Interviewer: The target is a bacterial DUF503 domain-containing protein: MVVGIMTVEIFLGDAFSLKEKRQVVKSVIERLKNRFNVSVAEVGKQNDLQWAVIGMACVSNSTEHVESQMDHILNFMNGDGRFSVEEIEREVQHF

The starting antibody Fv, numbered sequentially along each chain, is: VH: QVQLVQSGAEVKKPGASVKVSCKAFGYTLTDYVVHWVRQAPGQGLEWVGWINPYNGVTNYAQKFQGRVTMTRDTSISTAYMELSRLRSDDTAVYYCARQEYLDLDLKIWGQGTMVTVSS VL: DIQMTQSPSSVSASVGDRVTIACRASESILNYLNWYQQRPGKAPQLLIYAASNLESGVPSRFSGSGSGTDFTLTINSLQPEDFATYYCQQLFDTRRTFGGGTKLEIK

This is the structural model for those sequences.
């Protein structure tokens, strides 16, 4: 069993309120959950106006599949345009 | 006011390349994804791709992979679409459109650039 | 890619009629569906966003409904200025796709 774990720190430079930031974060999490077979949640900076940390996990029997899925997720996020992807931490664990 | 102004009409021969420009006015180019959409005469809208001008990341429709390149020059607030190895069926109006914040809508469109490919 | 199937491809109707246009997605797109109106020689204009919300300045005779895979655009009491082509677009994926269009002709 192979598990991919990824955290992504995003910058929402155009958010004018915590309400707007949370609306964007909720939207991106909803789209990720429905587009990819991934567990996803906001895991940090929930009260920061312009920053959020999104945590994700995916499982497969193939390291290549897990790495490819994390790459596709990052490309999807980069195409959103409401935020910029600033920091990425990812790893693959075997069980 | 917020607007996108595109370069003028082009006439090209098959096998050539065309580069269409899309200049942003009234906003910061790097804050919004730019989409390119084309429409052949009498036909529907066809999505070509997007560029994120902040980091230069692109995504193209499969049929254009290997023939389209989207770039930007942030110093002059301009996005570009270049299509190579032109064919007669590439004759179309090419639009740029800005992806809106929050809603992701395409509200602000360029005026369109007619590209004609003929012998 | 998410396929968008739009029907009918054209419709002929009289002023005052109610017209319904359908759009179907090949997979769930939640409510990430927009409707555009395009008049000849013009860029497309947003009519409806998030499946059911009217863009500013759009007459209340336009309405949208649906979620998931099945969506409709309805024009109540058709007016002469509604002669145009209508497109649905999914924006659930960042790789957008349009429906094939519906040309509305006034009898």
């Amino acid at each position: 069993m192979v598990v991919g774990i990824m955290t992504v720190e995003i910058f929402l430079g155009d958010a004018f309120s915590l309400k707007e930031k949370r609306q964007v974060v909720k939207s991106v999490i909803e789209r990720l959950k429905n587009r990819f077979n991934v567990s996803v949640a906001e895991v940090g900076k929930q009260n920061d106006l312009q920053w959020a940390v999104i945590g994700m996990a995916c499982v497969s029997n193939s390291t290549e599949h897990v790495e490819s899925q994390m790459d596709h997720i990052l490309n999807f996020m980069n195409g959103d345009g409401r935020f910029s992807v600033e920091e990425i931490e990812r790893e693959v664990q075997h069980f | 006011q917020v607007q996108l102004v595109q370069s003028g009409a082009e006439v090209k021969k098959p096998g050539a390349s065309v580069k269409v420009s899309c200049k942003a006015f009234g906003y910061t180019l790097t804050d919004y994804v730019v989409h390119w959409v084309r429409q052949a005469p009498g036909q529907g809208l066809e999505w070509v791709g997007w560029i994120n001008p902040y980091n230069g990341v692109t995504n193209y429709a499969q049929k254009f992979q290997g023939r389209v390149t989207m770039t930007r020059d942030t110093s002059i607030s301009t996005a570009y679409m270049e299509l190579s190895r032109l064919r007669s069926d590439d004759t179309a109006v090419y639009y740029c459109a800005r992806q809106e914040y929050l809603d992701l809508d395409l509200k602000i469109w360029g005026q369109g650039t007619m590209v004609t490919v003929s012998s | 890619d998410i396929q968008m199937t739009q029907s009918p491809s054209s419709v002929s109707a009289s002023v005052g009629d109610r017209v319904t246009i359908a759009c179907r997605a090949s997979e769930s797109i939640l409510n990430y569906l927009n409707w555009y109106q395009q008049r000849p020689g013009k860029a497309p204009q947003l009519l409806i966003y998030a499946a059911s919300n009217l863009e500013s300045g759009v007459p209340s005779r336009f309405s949208g409904s649906g979620s998931g895979t099945d969506f409709t655009l309805t024009i109540n009491s058709l007016q002469p200025e509604d002669f145009a082509t209508y497109y649905c677009q999914q924006l659930f994926d960042t790789r957008r796709t349009f429906g094939g269009g519906t040309k509305l002709e006034i009898k």

Designer: All the structures and binding effects here are computed, not measured.

Interviewer: The first trial is VH Tyr101→Arg in CDR-H3. The tyrosine rests against target Arg82 and hydrogen-bonds to its backbone. How would you describe the impact on binding?

Designer: Positive, by prediction, so this becomes the working design. The arginine lies against target Phe16, as does neighboring VH Leu102. The loop probably benefits from reaching that aromatic ring.

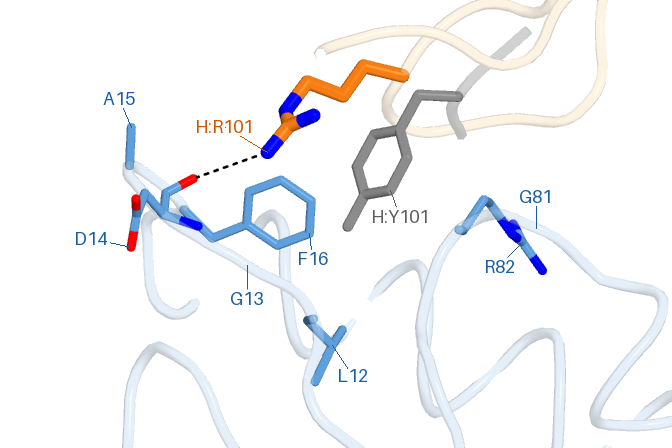
VH Tyr101→Arg, with the old side chain gray, the new one orange, and target residues including Phe16 and Arg82 blue. These views use one predicted model apiece and draw its polar contacts as dashes; only those that persist from model to model count as bonds in the text.

Interviewer: VL Asp93→Phe changes a CDR-L3 residue that grazes target Arg35 and Phe76. Is the variant tighter or looser than the working design?

Designer: Far looser, as modelled, so aspartate stays. No reliable pose emerges, but a bulky, uncharged ring may be a poor substitute for an acid beside that arginine.

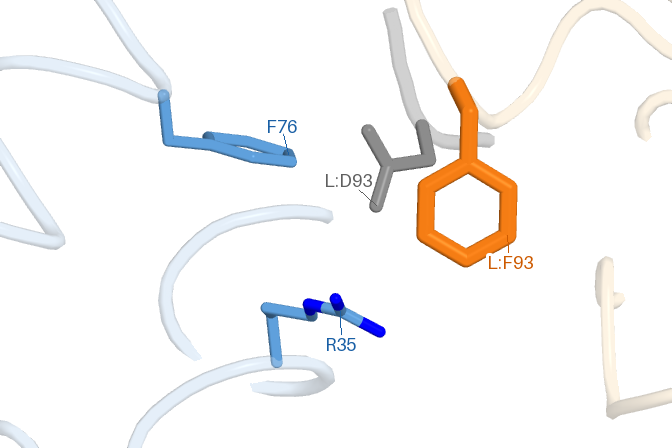
VL Asp93→Phe with target Arg35 and Phe76.

Interviewer: In CDR-H2, VH Asn52 lightly brushes target Gly81. Briefly, how does Asn52→Glu change binding?

Designer: It erodes predicted binding and is dropped. Glutamate makes fuller contact with Gly81, but VH Leu102 loses its contact with target Phe16 and its backbone hydrogen bond to target Arg82. The longer, charged side chain may shift the fit.

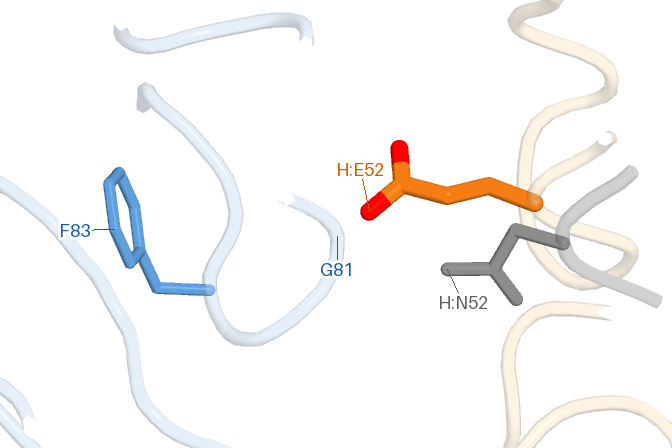
VH Asn52→Glu with target Gly81 and Phe83.

Interviewer: VL Tyr32, in CDR-L1, hydrogen-bonds to target Ser27 and leans on target Arg31. What is the impact of Tyr32→Arg?

Designer: Strongly negative in the predictions, with no dependable placement of the antibody. I suspect an aromatic ring suits that arginine, whereas another positive charge repels it. Tyrosine remains.

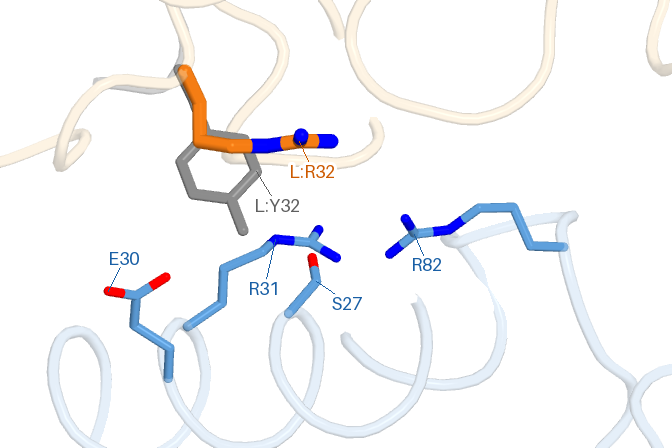
VL Tyr32→Arg, overlaid on the working design's pose, with target Ser27, Glu30, Arg31 and Arg82.

Interviewer: VH Val33→Asp replaces a CDR-H1 residue that sits against target Gly81. Tighter or looser?

Designer: Much looser, the computation suggests, so valine stays. The pose is uncertain, but burying a charge against glycine, which offers no countercharge, is likely costly.

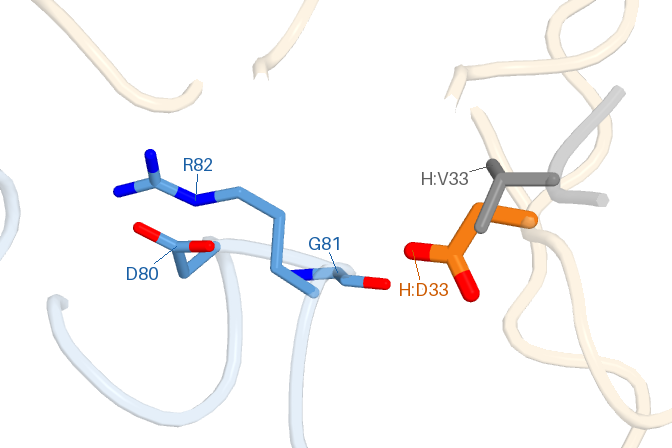
VH Val33→Asp with target Asp80, Gly81 and Arg82.

Interviewer: Back in CDR-H3, VH Leu104 lies along target Arg82. What does Leu104→Tyr do?

Designer: It sharply weakens predicted binding and is set aside. There is no trustworthy pose to inspect, though the larger ring may not fit where leucine does.

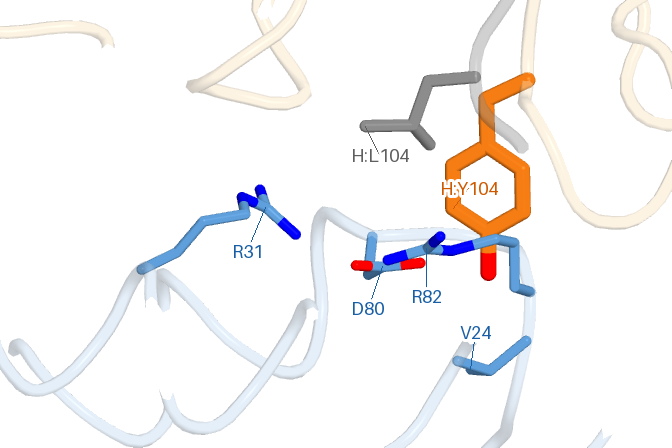
VH Leu104→Tyr, overlaid on the working design's pose, with target Val24, Arg31, Asp80 and Arg82.

Interviewer: Next is VH Asp31→Arg + VH Trp50→Leu. The CDR-H1 aspartate has no consistent target contact, while the CDR-H2 tryptophan covers target Gly79 and hydrogen-bonds to its backbone. How would you describe their impact?

Designer: Favorable, as computed, and both carry forward. The arginine just reaches target Asp14 and Ala15, the leucine skims Gly79, and VL Tyr32 gains contact with target Glu30. A positive charge near Asp14 could help, but neither replacement appears alone, so neither can take the credit.

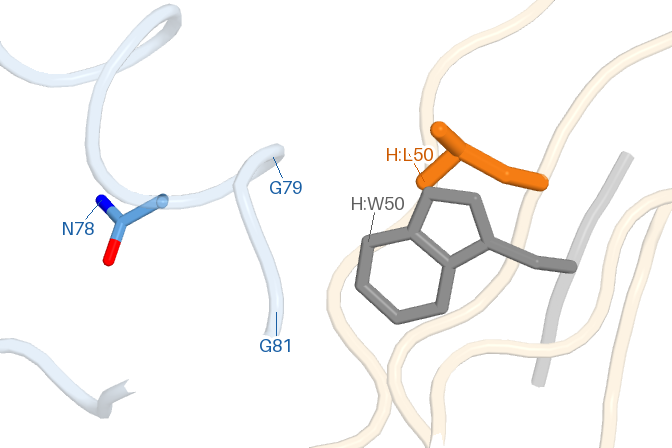
VH Trp50→Leu with target Asn78, Gly79 and Gly81.

Interviewer: VH Asp103, in CDR-H3, makes only glancing contact with target Arg82. Is the Asp103→Ser variant tighter or looser?

Designer: Tighter, by prediction, and it becomes the working design. Serine's contact is just as marginal. VH Arg101, however, leaves target Phe16 to form a salt bridge with target Asp14 and a hydrogen bond to the target's Gly81 backbone, while VL Thr94 loses contact with target Gly79. Removing a nearby acid may free Arg101 to pair with the target.

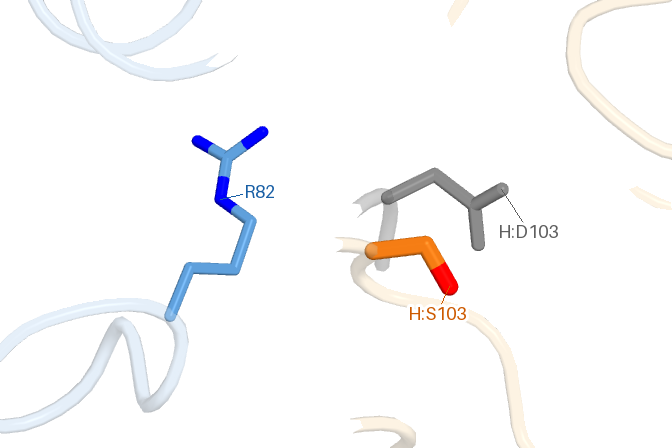
VH Asp103→Ser with target Arg82.

Interviewer: In the same loop, VH Gln99 hydrogen-bonds to the backbone of target Asp80. How does Gln99→Asn change binding?

Designer: It boosts modelled binding and is kept. The shorter amide settles against target Gly81 and bonds to that backbone instead. VH Arg31 gains a hydrogen bond to the target's Gly13 backbone, and VH Tyr32 one to target Asp14, although VH Arg101 gives up its Asp14 salt bridge and Gly81 bond. The shorter reach may let CDR-H1 sit closer.

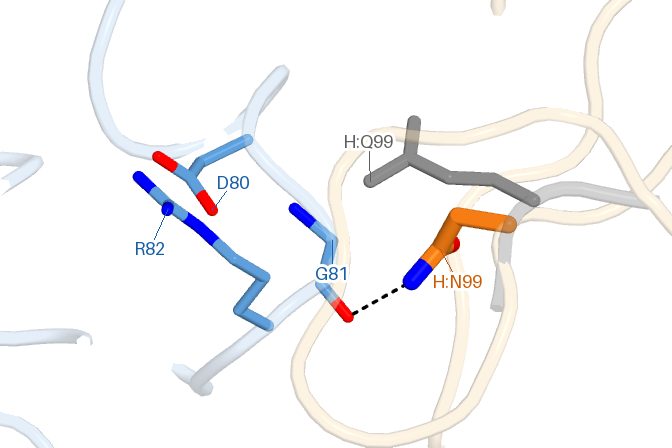
VH Gln99→Asn with target Asp80, Gly81 and Arg82.

Interviewer: With that asparagine bonded to target Gly81, what is the impact of VH Asn99→His?

Designer: Very negative, the predictions say, so asparagine remains. Histidine still touches Gly81 but lacks the hydrogen bond. VH Arg31 also loses its snug fit against target Gly13, as does VH Tyr54 against target Glu86. The site seems to prefer a short amide to either a longer one or a ring.

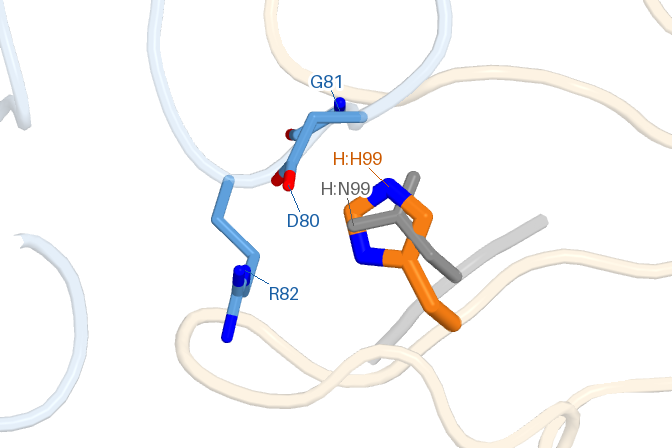
VH Asn99→His with target Asp80, Gly81 and Arg82.

Interviewer: VH Ser103→Thr adds a methyl group to a residue that hardly meets target Arg82. Tighter or looser?

Designer: Far looser, as computed, so serine stays. Threonine hardly meets Arg82 either. Elsewhere, polar contacts appear and some close packing disappears, including VH Val33 against target Gly79. That trade doesn't explain so large a drop. Since serine outranks both aspartate and threonine, the loop may need something small and unbranched.

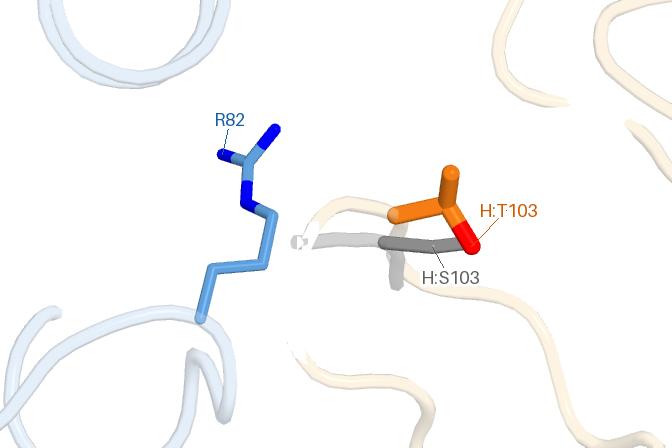
VH Ser103→Thr with target Arg82.

Interviewer: VH Asp105, also in CDR-H3, has no lasting contact with the target. What does Asp105→Asn do?

Designer: It leaves predicted binding about as it is, and isn't adopted. Asparagine likewise stays off the target, which probably explains the tolerance. VL Arg96 gains a hydrogen bond to the target's Asp80 backbone without evident benefit.

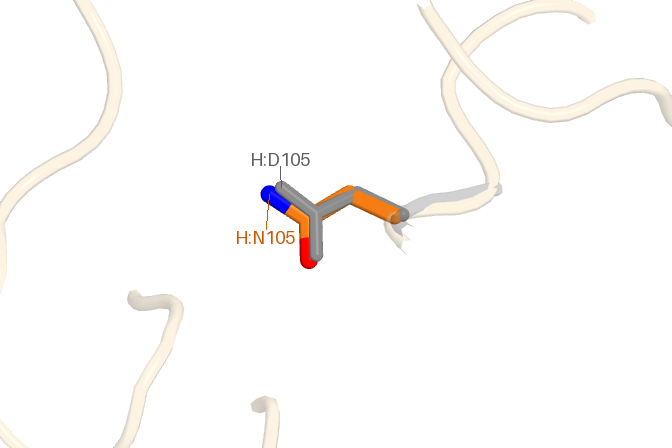
VH Asp105→Asn, with no target residue near enough to draw.

Interviewer: Consider VH Val57→Lys + VL Phe92→Leu. The CDR-H2 valine touches target Asn78. The CDR-L3 phenylalanine lies across target Arg31, Asn34 and Arg35, its backbone hydrogen-bonding to that Arg31. What is their impact?

Designer: Negligible, by prediction, so the working design stands. Both new residues keep those contacts. VL Glu27 gains a salt bridge with target Arg35 and VL Arg96 a bond to the target's Asp80 backbone, while VH Thr58 and Asn59 lose hydrogen bonds to target Asn75. The gains and losses may cancel.

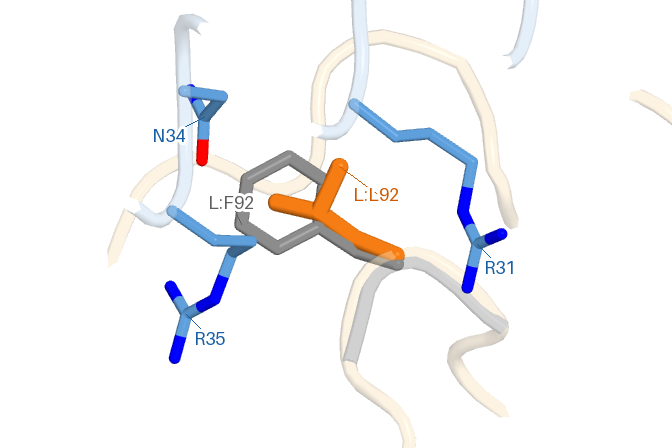
VL Phe92→Leu with target Arg31, Asn34 and Arg35.

Interviewer: VH Leu102 nestles among target Asp14, Ala15, Glu20 and Val24. Is the Leu102→Pro variant tighter or looser?

Designer: Looser, as modelled, so leucine stays. Proline touches target Phe16 and Glu20. VH Arg101 gains bonds to the target's backbone, but CDR-H1 loses its bonds to target Gly13 and Asp14. Proline probably reshapes the loop while lacking leucine's reach.

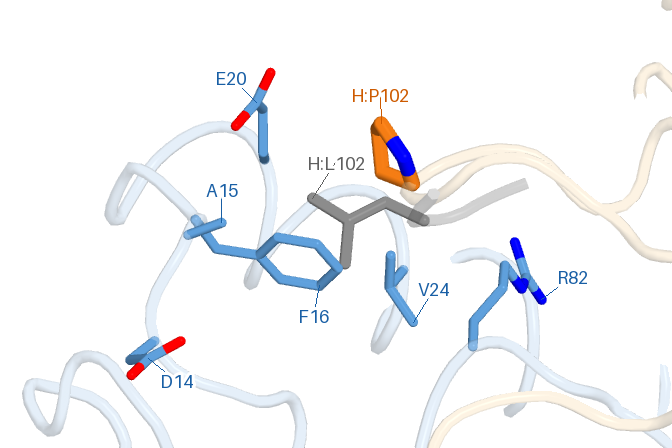
VH Leu102→Pro with target Asp14, Ala15, Phe16, Glu20 and Val24.

Interviewer: Starting from those same leucine contacts, how does VH Leu102→His change binding?

Designer: It lowers expected affinity and is dropped. Histidine touches target Asp14 and Ala15 and hydrogen-bonds to their backbones, but gives up target Glu20 and Val24. VH Arg31 again loses its hold on target Gly13. Both replacements lose Val24, suggesting that leucine's nonpolar span matters more than added hydrogen bonds.

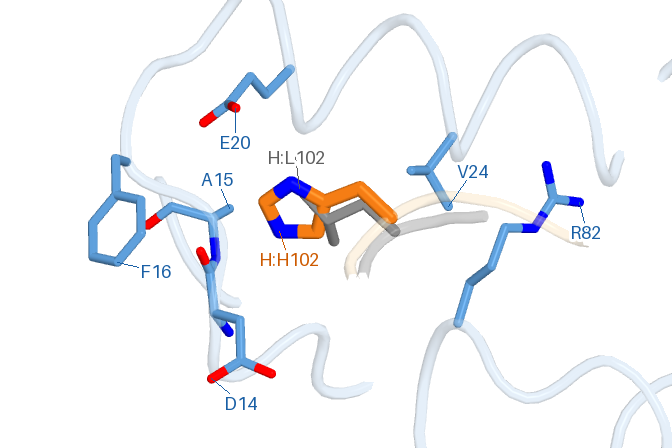
VH Leu102→His with target Asp14, Ala15, Phe16, Glu20 and Val24.

Interviewer: Which design ranks best overall?

Designer: The one carrying Asp31→Arg + Trp50→Leu + Gln99→Asn + Tyr101→Arg + Asp103→Ser, all in VH. Its predicted binding is far better than the start's, and its interface is confidently modelled. Its sequence is: VH: QVQLVQSGAEVKKPGASVKVSCKAFGYTLTRYVVHWVRQAPGQGLEWVGLINPYNGVTNYAQKFQGRVTMTRDTSISTAYMELSRLRSDDTAVYYCARNERLSLDLKIWGQGTMVTVSS VL: DIQMTQSPSSVSASVGDRVTIACRASESILNYLNWYQQRPGKAPQLLIYAASNLESGVPSRFSGSGSGTDFTLTINSLQPEDFATYYCQQLFDTRRTFGGGTKLEIK

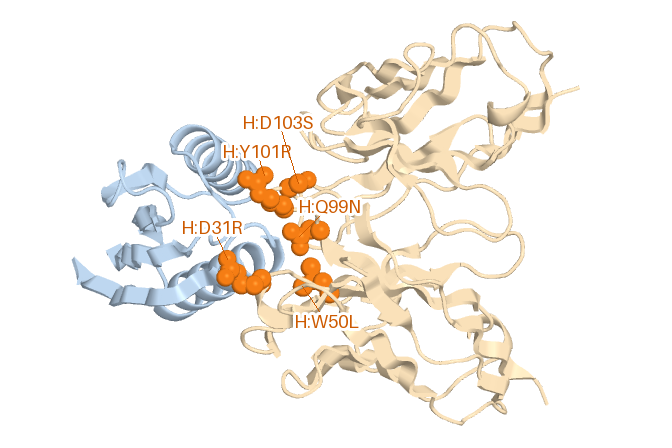
The final complex, with the target pale blue, the binder pale orange, and side chains that differ from the start as orange spheres.

Interviewer: What does this target want from a binder?

Designer: The predictions favor a close fit to the target's Gly79 to Arg82 stretch, with a small nonpolar residue at VH 33, short amides at VH 52 and 99, and leucine at VH 104. Around target Asp14, Phe16, Glu20 and Val24, they favor arginine at VH 101, which ends up salt-bridged to Glu20, and leucine at VH 102, supported by serine at VH 103. VH Arg31 and Leu50 are favored as a pair. Along the target helix bearing Arg31 and Arg35, they favor tyrosine at VL 32 and an acid at VL 93.

They argue against acids beside target Gly81, a positive charge at VL 32, rings at VH 99, VH 104 or VL 93, branching at VH 103, and giving up VH Leu102's reach.